Nanobody substitutions against a pentapeptide repeat protein

The surface this nanobody covers is made mostly of loops, with a short helical stretch alongside. It mixes small valines and serines with asparagines, an aromatic ring and charges of both signs. It belongs to a pentapeptide repeat-containing protein from Sar, and the sequence used may be just one domain of that protein.

Target: MAEGTFKKVNFKEAVLSKAYAKAADFEGADFSNAVVDRVSFDGSNLKGSIFSNAVLSGTSFVGADLTDSDFTDTYMGEFNLRELCKNPTLKGTNPVTQAPTKESAGCK

Starting nanobody: QVQLQESGGGLVQAGGSLRLSCAVSGITFSKADLYWYRQAPGKQRELVAIIPSRARARYADSAKGRFTISRDNTKNTVYLQMDNLKPEDTAVYYCNALLRNVEYWGQGTQVTVSS

Co-folded model of the target and the binder:
Amino acid sequence: MAEGTFKKVNFKEAVLSKAYAKAADFEGADFSNAVVDRVSFDGSNLKGSIFSNAVLSGTSFVGADLTDSDFTDTYMGEFNLRELCKNPTLKGTNPVTQAPTKESAGCK
Amino acid sequence: QVQLQESGGGLVQAGGSLRLSCAVSGITFSKADLYWYRQAPGKQRELVAIIPSRARARYADSAKGRFTISRDNTKNTVYLQMDNLKPEDTAVYYCNALLRNVEYWGQGTQVTVSS
């Protein structure tokens, strides 16, 4: 998946454990209820992506664009959550789910 | 030192059941995410099930409805109950733990399902 284009792809309930997804385009992709643990999305476009109820244990979003994403009811460790909340693009509102991005992740 | 020790594998007839156990020491078990993987001969290792420390269990499609992952935080042990076993479930089953982005692996236990 690295450096690929996956705009609006339906990954609902997918098992993507340890997938390599750096520098890829996932704009509007739907990972609802997916197992997306130990994945690197570093440098990826995740604008408007949906992670509702996903398992994100050990997953990295360093340098990813998270504008308008939805993290409602996601699972990740405290360390990973703190790193997610530092991402300056964690803002906006998801155009499909209407989730407010920063609040959906549980950031202040 | 961190140790993950699987047990409960063996030979079983198709349609039978096995319960795998993995005893974990050397980490804070209650905060770890626990996994079962398997690897059949000539195939890549694949996820079977995950039980996070604070979320519901999830299963690969091949395991849904037949396998149940569970954990006992007082015994530092993760289990895999495998029911209605099929020959294609024959594999080495591995326990895996993730804590603070560090992963740990067991040595594996062989499960063989005869027709």

Residues are numbered sequentially along each chain, without an antibody numbering scheme. On the target, the loops contribute residues such as K18, N33, V35, D37, R38, N53, V55, S57 and Y75, and the helical part contributes E78, F79 and N80. All structures here are computed, and every binding outcome is deduced from them with no measurement behind it. Each mutant is built from and compared with the reference, the best design up to that point, which at first is the starting nanobody. Substitutions are always in the binder.

1. With R54N in CDR2 and N96I in CDR3, predicted binding is reduced. In the reference, binder R54 lies against target Y75, and binder N96 makes a hydrogen bond to target R38. Asparagine has less reach than arginine, and isoleucine has no polar side-chain atom to offer R38. The mutant has no dependable docked structure, however, and the loss cannot be assigned to either change. The starting nanobody remains the reference.

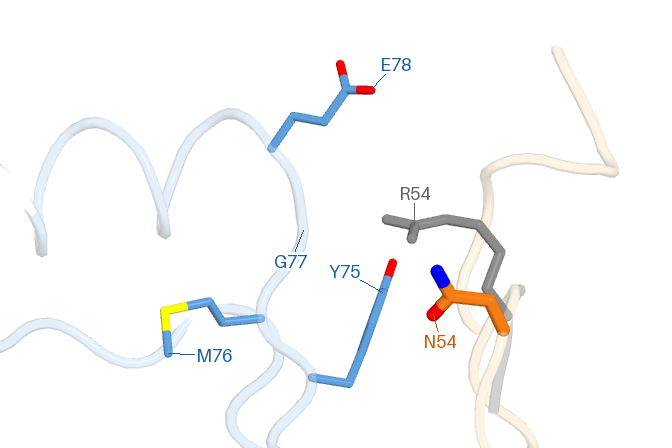
R54N near target Y75, M76, G77 and E78, with the old side chain in gray, the new one in orange and target residues in blue. In every panel, a dashed line is a polar contact in that particular model; the text goes by what most predictions agree on, which may be fewer bonds.

2. Y35D, A55K and R58A together leave predicted binding greatly reduced. Binder Y35, in CDR1, rests against target D37 and R38 and hydrogen-bonds to D37. In CDR2, A55 touches target Y75, while R58 lies across target V35 and V55 and bonds to the backbone of target N33 and N53. No reliable pose emerges for the mutant. Plausibly, an aspartate is repelled by D37 and an alanine leaves the valines uncovered, though the separate effects are unknown. None of these substitutions is kept.

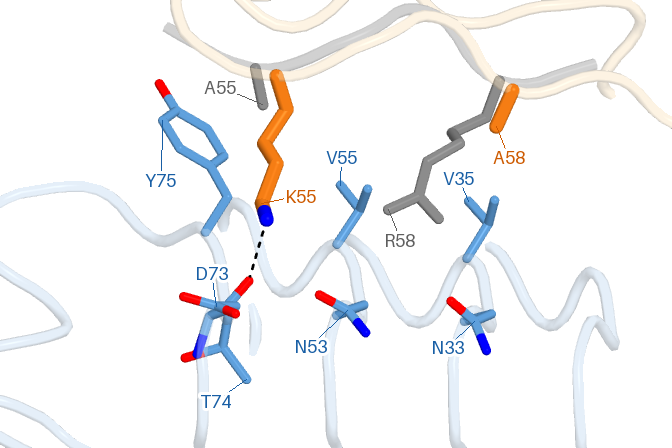
R58A and A55K with target N33, V35, N53, V55 and Y75.

3. R56G alone gives reduced predicted binding. This CDR2 arginine donates a hydrogen bond to target N33, which glycine cannot do, and glycine also makes a loop more flexible. The mutant cannot be placed on the target with confidence. The inference is that the starting nanobody, with its particular set of contacts, draws some support from R56, so the arginine stays in the reference.

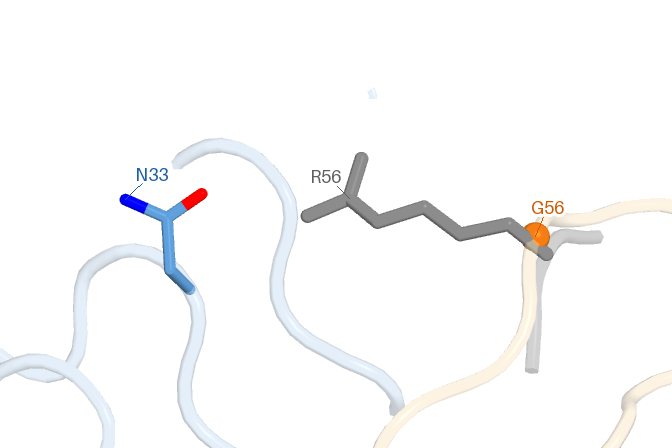
R56G beside target N33.

4. For D33L, in CDR1, predicted binding is sharply reduced. Binder D33 hydrogen-bonds to target S57 and Y75 and also sits against the tyrosine. Leucine is bulkier and cannot bond to either hydroxyl, and the modelled complex becomes uncertain. Since this is a single substitution, it suggests that the position needs a small polar side chain. The reference keeps D33.

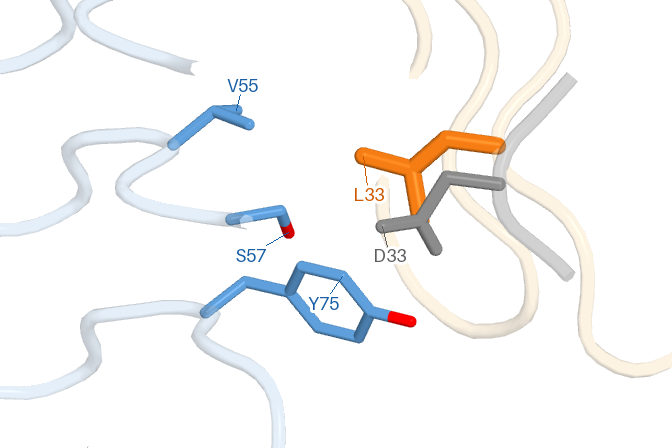
D33L with target V55, S57 and Y75.

5. Combining Y59R, L98M and E103Y leads to much reduced predicted binding. Binder Y59, in CDR2, only grazes target V15. The CDR3 residues are more deeply engaged, with L98 fitting against target R38 and S57 and E103 forming salt bridges with target K18 and R38. Tyrosine removes the negative charge that complements this basic pair. That is a likely cause, but three changes and no trustworthy pose leave it unproven. The mutant is set aside.

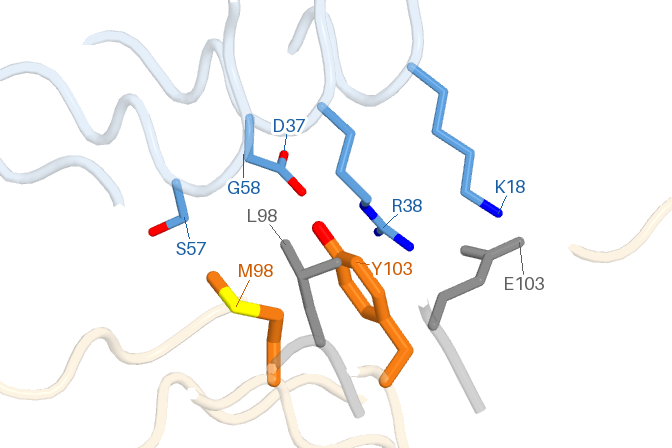
E103Y and L98M with target K18, D37, R38, S57 and G58.

6. The mutant carrying Y59K, N101D and E103P shows greatly reduced predicted binding. Binder Y59 is peripheral, and N101 in CDR3 has only glancing contact with target G58, F79 and N80. E103 again loses the carboxylate that pairs with target K18 and R38, this time to a proline that also constrains the backbone. The binding mode is unresolved. Suspicion falls on the lost salt bridges, although this mutant and the previous one both alter position 59 as well. The reference stands.

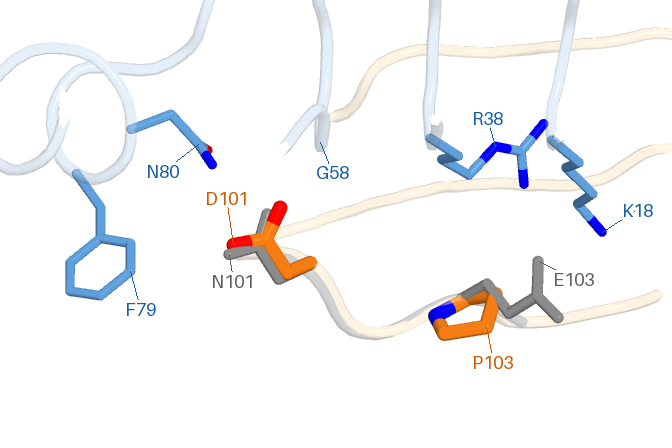
N101D and E103P, laid onto the earlier design's pose, with target K18, R38, G58, F79 and N80.

7. When D33L is paired with L98E, predicted binding is strongly reduced. Leucine at binder position 33 again removes the side-chain bonds to target S57 and Y75. Glutamate at 98 could in principle attract target R38, but it gives up the nonpolar surface that L98 lays against R38 and S57. No credible complex is obtained. D33L is very damaging by itself, so all we learn about L98E is that it does not rescue it. Neither is retained.

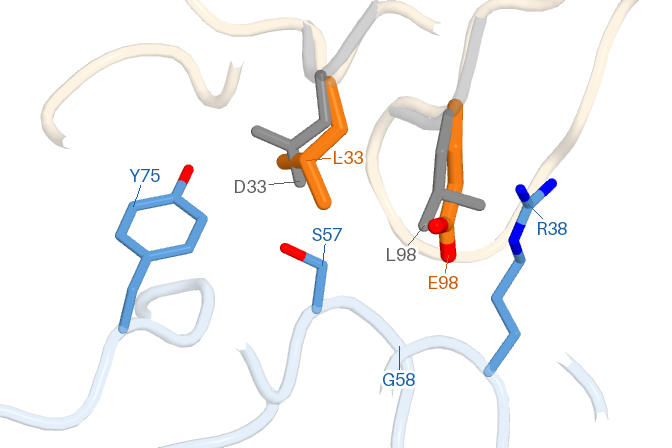
L98E and D33L, laid onto the earlier design's pose, with target R38, S57, G58 and Y75.

8. With A55F, predicted binding is essentially unchanged. The small CDR2 alanine touches target Y75, whereas the phenylalanine spreads over target N53, V55, D73 and Y75. There is evidently room for a ring, yet the wider contact brings no clear gain. Perhaps covering the polar N53 and D73 offsets the benefit of the extra nonpolar packing. The reference retains alanine.

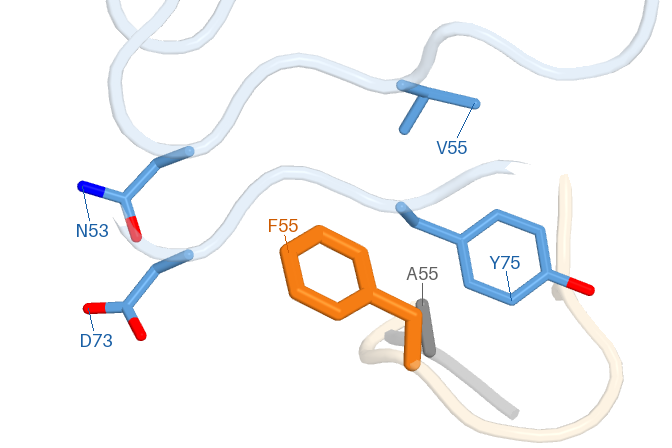
A55F with target N53, V55, D73 and Y75.

9. R58S results in reduced predicted binding. Binder R58 covers target V35 and V55 while reaching the backbone of target N33 and N53 with its polar tip. Serine loses those hydrogen bonds and only brushes V35. The position appears to need both length, to cover the valines, and a hydrogen-bond donor at the far end. Arginine is kept.

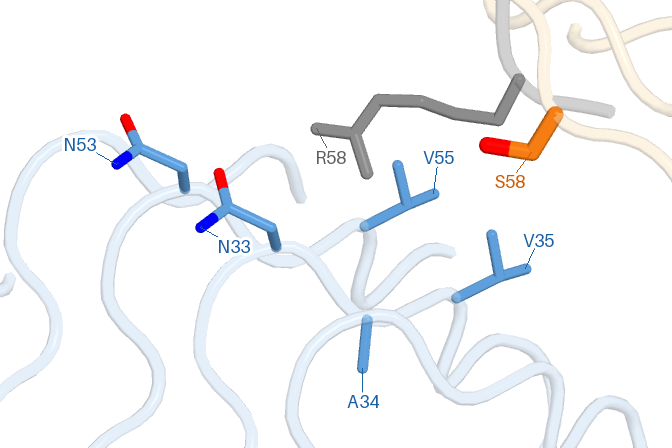
R58S with target N33, A34, V35, N53 and V55.

10. After Y35Q, predicted binding is greatly reduced. The binder tyrosine presents a broad ring to target D37 and R38 and hydrogen-bonds to D37. Glutamine can also make hydrogen bonds, but it is flexible and lacks that flat surface, and the mutant finds no well-defined position on the target. Polarity alone seems insufficient here, and Y35 stays.

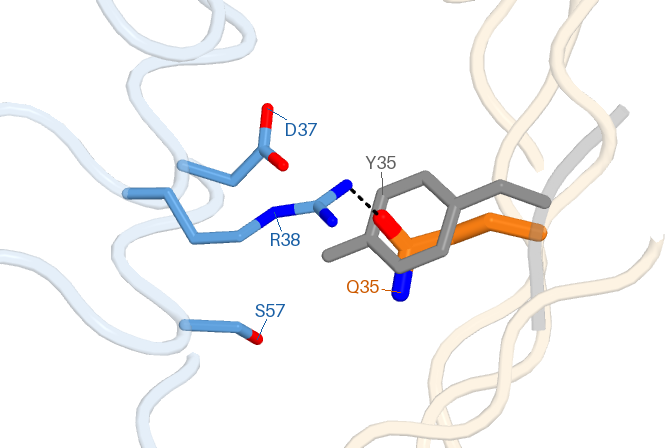
Y35Q with target D37, R38 and S57.

11. Y35R, N96T and N101S, made together, give much reduced predicted binding. Arginine at binder position 35 might pair with target D37, but it replaces the tyrosine ring with a positive charge next to target R38. Threonine may be too short to keep the bond from binder N96 to R38, and serine trims the lightly engaged N101. With no reliable model of the complex, loss of the tyrosine is the leading suspect, given the result for Y35Q. All three are dropped.

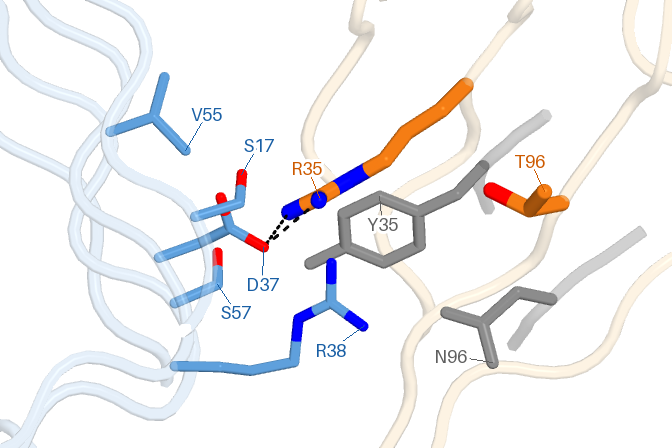
Y35R and N96T with target S17, D37, R38, V55 and S57.

12. With D33T and N96L, predicted binding is improved. Binder T33 keeps the hydrogen bond to target S57 and now nestles against it, while giving up the aspartate's contacts with target Y75. L96 loses the asparagine's bond to target R38 and only skims that residue. Elsewhere, binder Y35 gains a hydrogen bond to R38, and binder N101 gains one to target N80. Threonine, unlike leucine, remains small and polar at position 33, and Y35 may be taking over the role of N96. The credit cannot be divided, and both substitutions pass into the new reference.

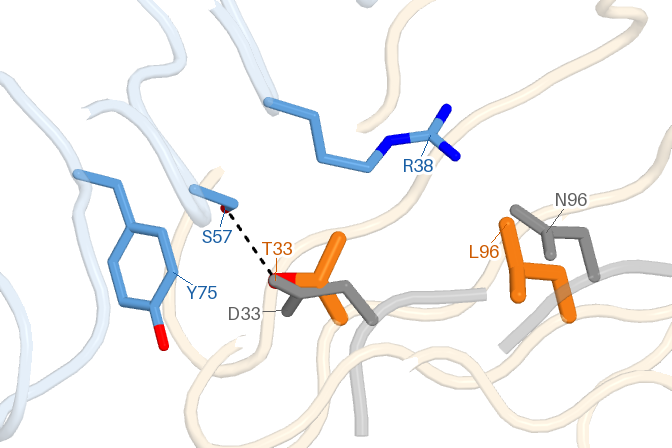
D33T and N96L with target R38, S57 and Y75.

13. K31Y, R54Y and R58L together yield reduced predicted binding. Binder K31, in CDR1, lightly touches target Y75 and E78, and the tyrosine replacing it makes a backbone hydrogen bond to Y75. Y54 meets Y75 more fully than R54 does. L58 still covers target V35 and V55 but cannot bond to the backbone of target N53. Binder L47 gains contact with target V15 and V35, and binder I50 with V55. Against this, binder Y35 loses its bond to target R38, and binder N101 loses its hold on target F79 and N80. The added packing apparently fails to repay the lost polar contacts, so the reference is unaltered.

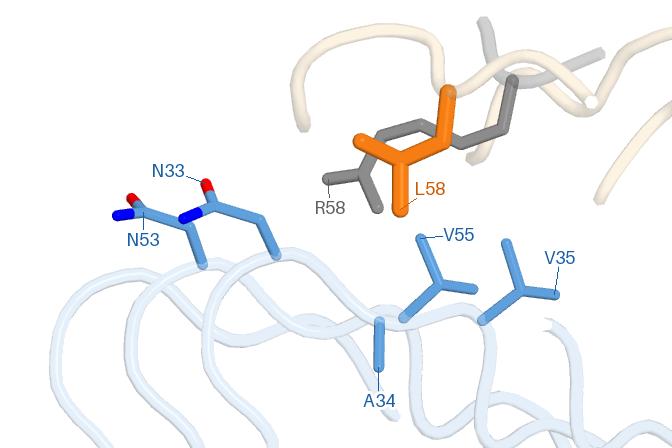
R58L with target N33, A34, V35, N53 and V55.

14. For Y35H, predicted binding is severely reduced. In this reference, binder Y35 both lies against and hydrogen-bonds to target D37 and R38. Histidine is aromatic and polar, but it is shorter, and the docking becomes uncertain. Taken with the glutamine result, this suggests that the site needs the tyrosine's full ring and the reach of its hydroxyl. Y35 is retained.

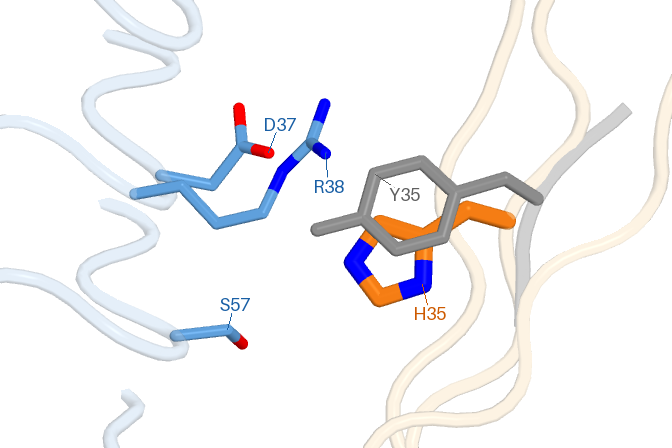
Y35H with target D37, R38 and S57.

15. The combination of L34M, R56G and R58K brings improved predicted binding. Binder position 34, in CDR1, has no persistent target contact with either side chain. G56 gives up the hydrogen bond to target N33. K58 preserves both the cover over target V35 and V55 and the bond to the backbone of target N53, and it also lies against N33. Binder I50 gains contact with V55. R56G is harmful alone in the starting nanobody, so its effect seems to depend on context, perhaps because K58 now engages N33. No single change can be credited, and all three enter the reference.

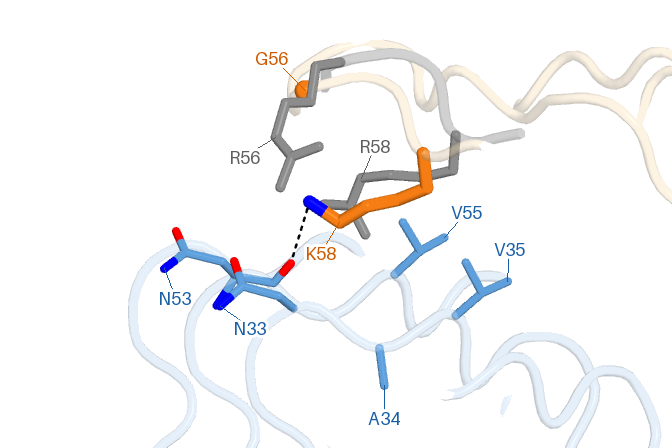
R58K and R56G with target N33, A34, V35, N53 and V55.

16. With K31Y, K58H and E103Y, predicted binding is greatly reduced. Binder K31 now forms a salt bridge with target E78 and a backbone hydrogen bond to target Y75. K58 spans the target valines to reach the backbone of N53, and E103 pairs with target K18 and R38. The tyrosines remove charge pairing at two separate sites, and histidine lacks the lysine's reach. Any of these could explain why no convincing pose is found. The mutant is discarded.

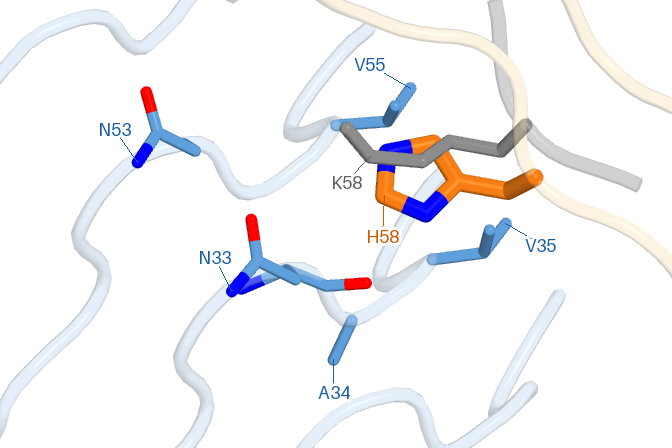
K58H with target N33, A34, V35, N53 and V55.

17. L98W and N101Y in CDR3 leave predicted binding strongly reduced. The tryptophan keeps contact with target R38 but meets target G58 in place of S57. Y101 hydrogen-bonds to target N80, as the asparagine does. Over in CDR1, binder K31 loses both its salt bridge with target E78 and its backbone bond to target Y75. The two large rings may shift the way the nanobody sits, although the local contacts hardly explain so large a drop. L98 and N101 remain.

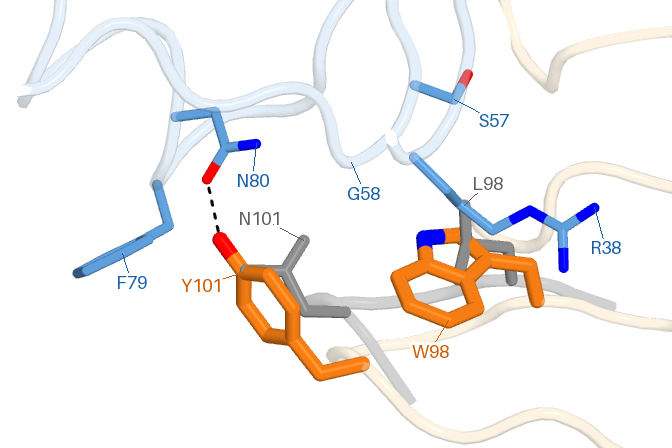
L98W and N101Y with target R38, S57, G58, F79 and N80.

18. R100G leaves predicted binding about unchanged. This CDR3 arginine has no lasting contact with the target, and the glycine makes only a faint one with target G58. The side chain appears to contribute little to the interface, and the reference continues with R100.

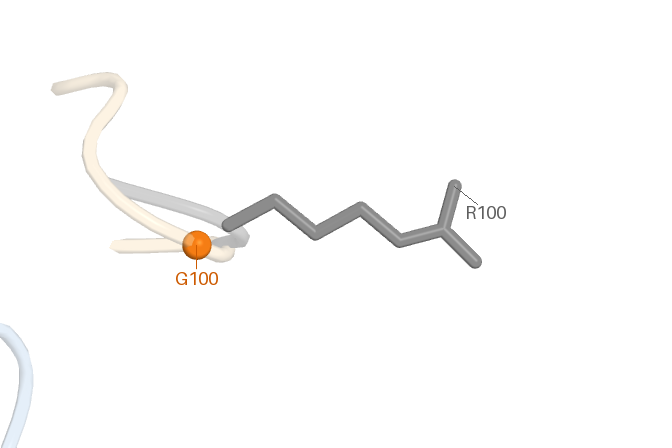
R100G, with no target residue near enough to be drawn.

19. With R54I, predicted binding is improved. Binder R54 lies against target Y75, whereas the isoleucine makes no consistent target contact. Binder I50 gains contact with target D37, and binder K31 loses its backbone bond to Y75. These contacts do not readily explain the gain, which may come from an indirect effect on how CDR2 settles. The mutant becomes the reference.

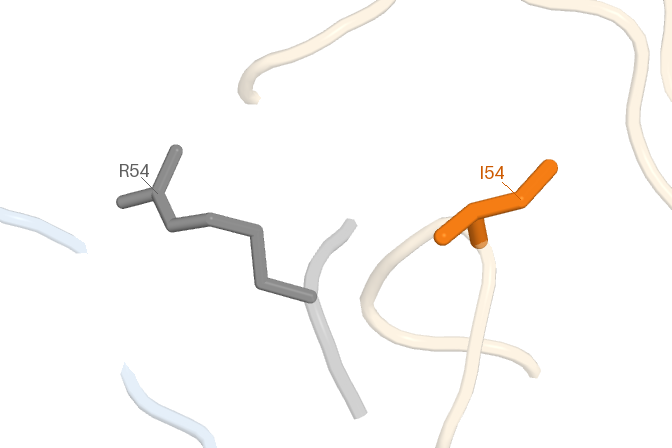
R54I, with the old binder laid onto the new pose and no target residue near enough to be drawn.

The best design overall carries D33T, L34M, R54I, R56G, R58K and N96L. Its predicted binding is greatly improved over the starting nanobody, and its interface is modelled with confidence.

Final nanobody: QVQLQESGGGLVQAGGSLRLSCAVSGITFSKATMYWYRQAPGKQRELVAIIPSIAGAKYADSAKGRFTISRDNTKNTVYLQMDNLKPEDTAVYYCLALLRNVEYWGQGTQVTVSS

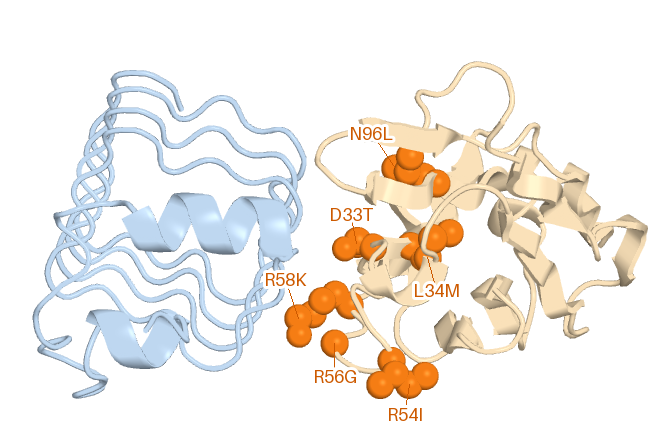
The whole final complex, with the target in pale blue, the binder in pale orange and the side chains that differ from the start as orange spheres.

The predictions favor a binder that surrounds target R38 and its neighbors. Binder Y35 has the clearest requirement, a tyrosine that both covers and hydrogen-bonds to target D37 and R38. Framework Y37 adds a bond to R38, L98 supplies a medium-sized nonpolar side chain against R38 and S57, and acidic E103 pairs with target K18 and R38. Binder position 33 suits a small polar residue that bonds to target S57.

Over target V35 and V55, the models favor nonpolar cover from binder I50 and P52, together with a long lysine or arginine at 58 that reaches the backbone of target N53. At the helical edge, binder K31 pairs with target E78, and binder N101 meets F79 and N80. The evidence for positions 31, 98, 101 and 103 comes from combined substitutions, and that for 37, 50 and 52 from modelled contacts alone.

The changes that the predictions disfavor are replacing Y35, putting leucine at 33, shortening the side chain at 58 or removing its donor, neutralizing E103, and placing large rings at 98 and 101 together. Binder positions 55 and 100 tolerate the substitutions tested singly, and position 54 needs no direct target contact in the final design.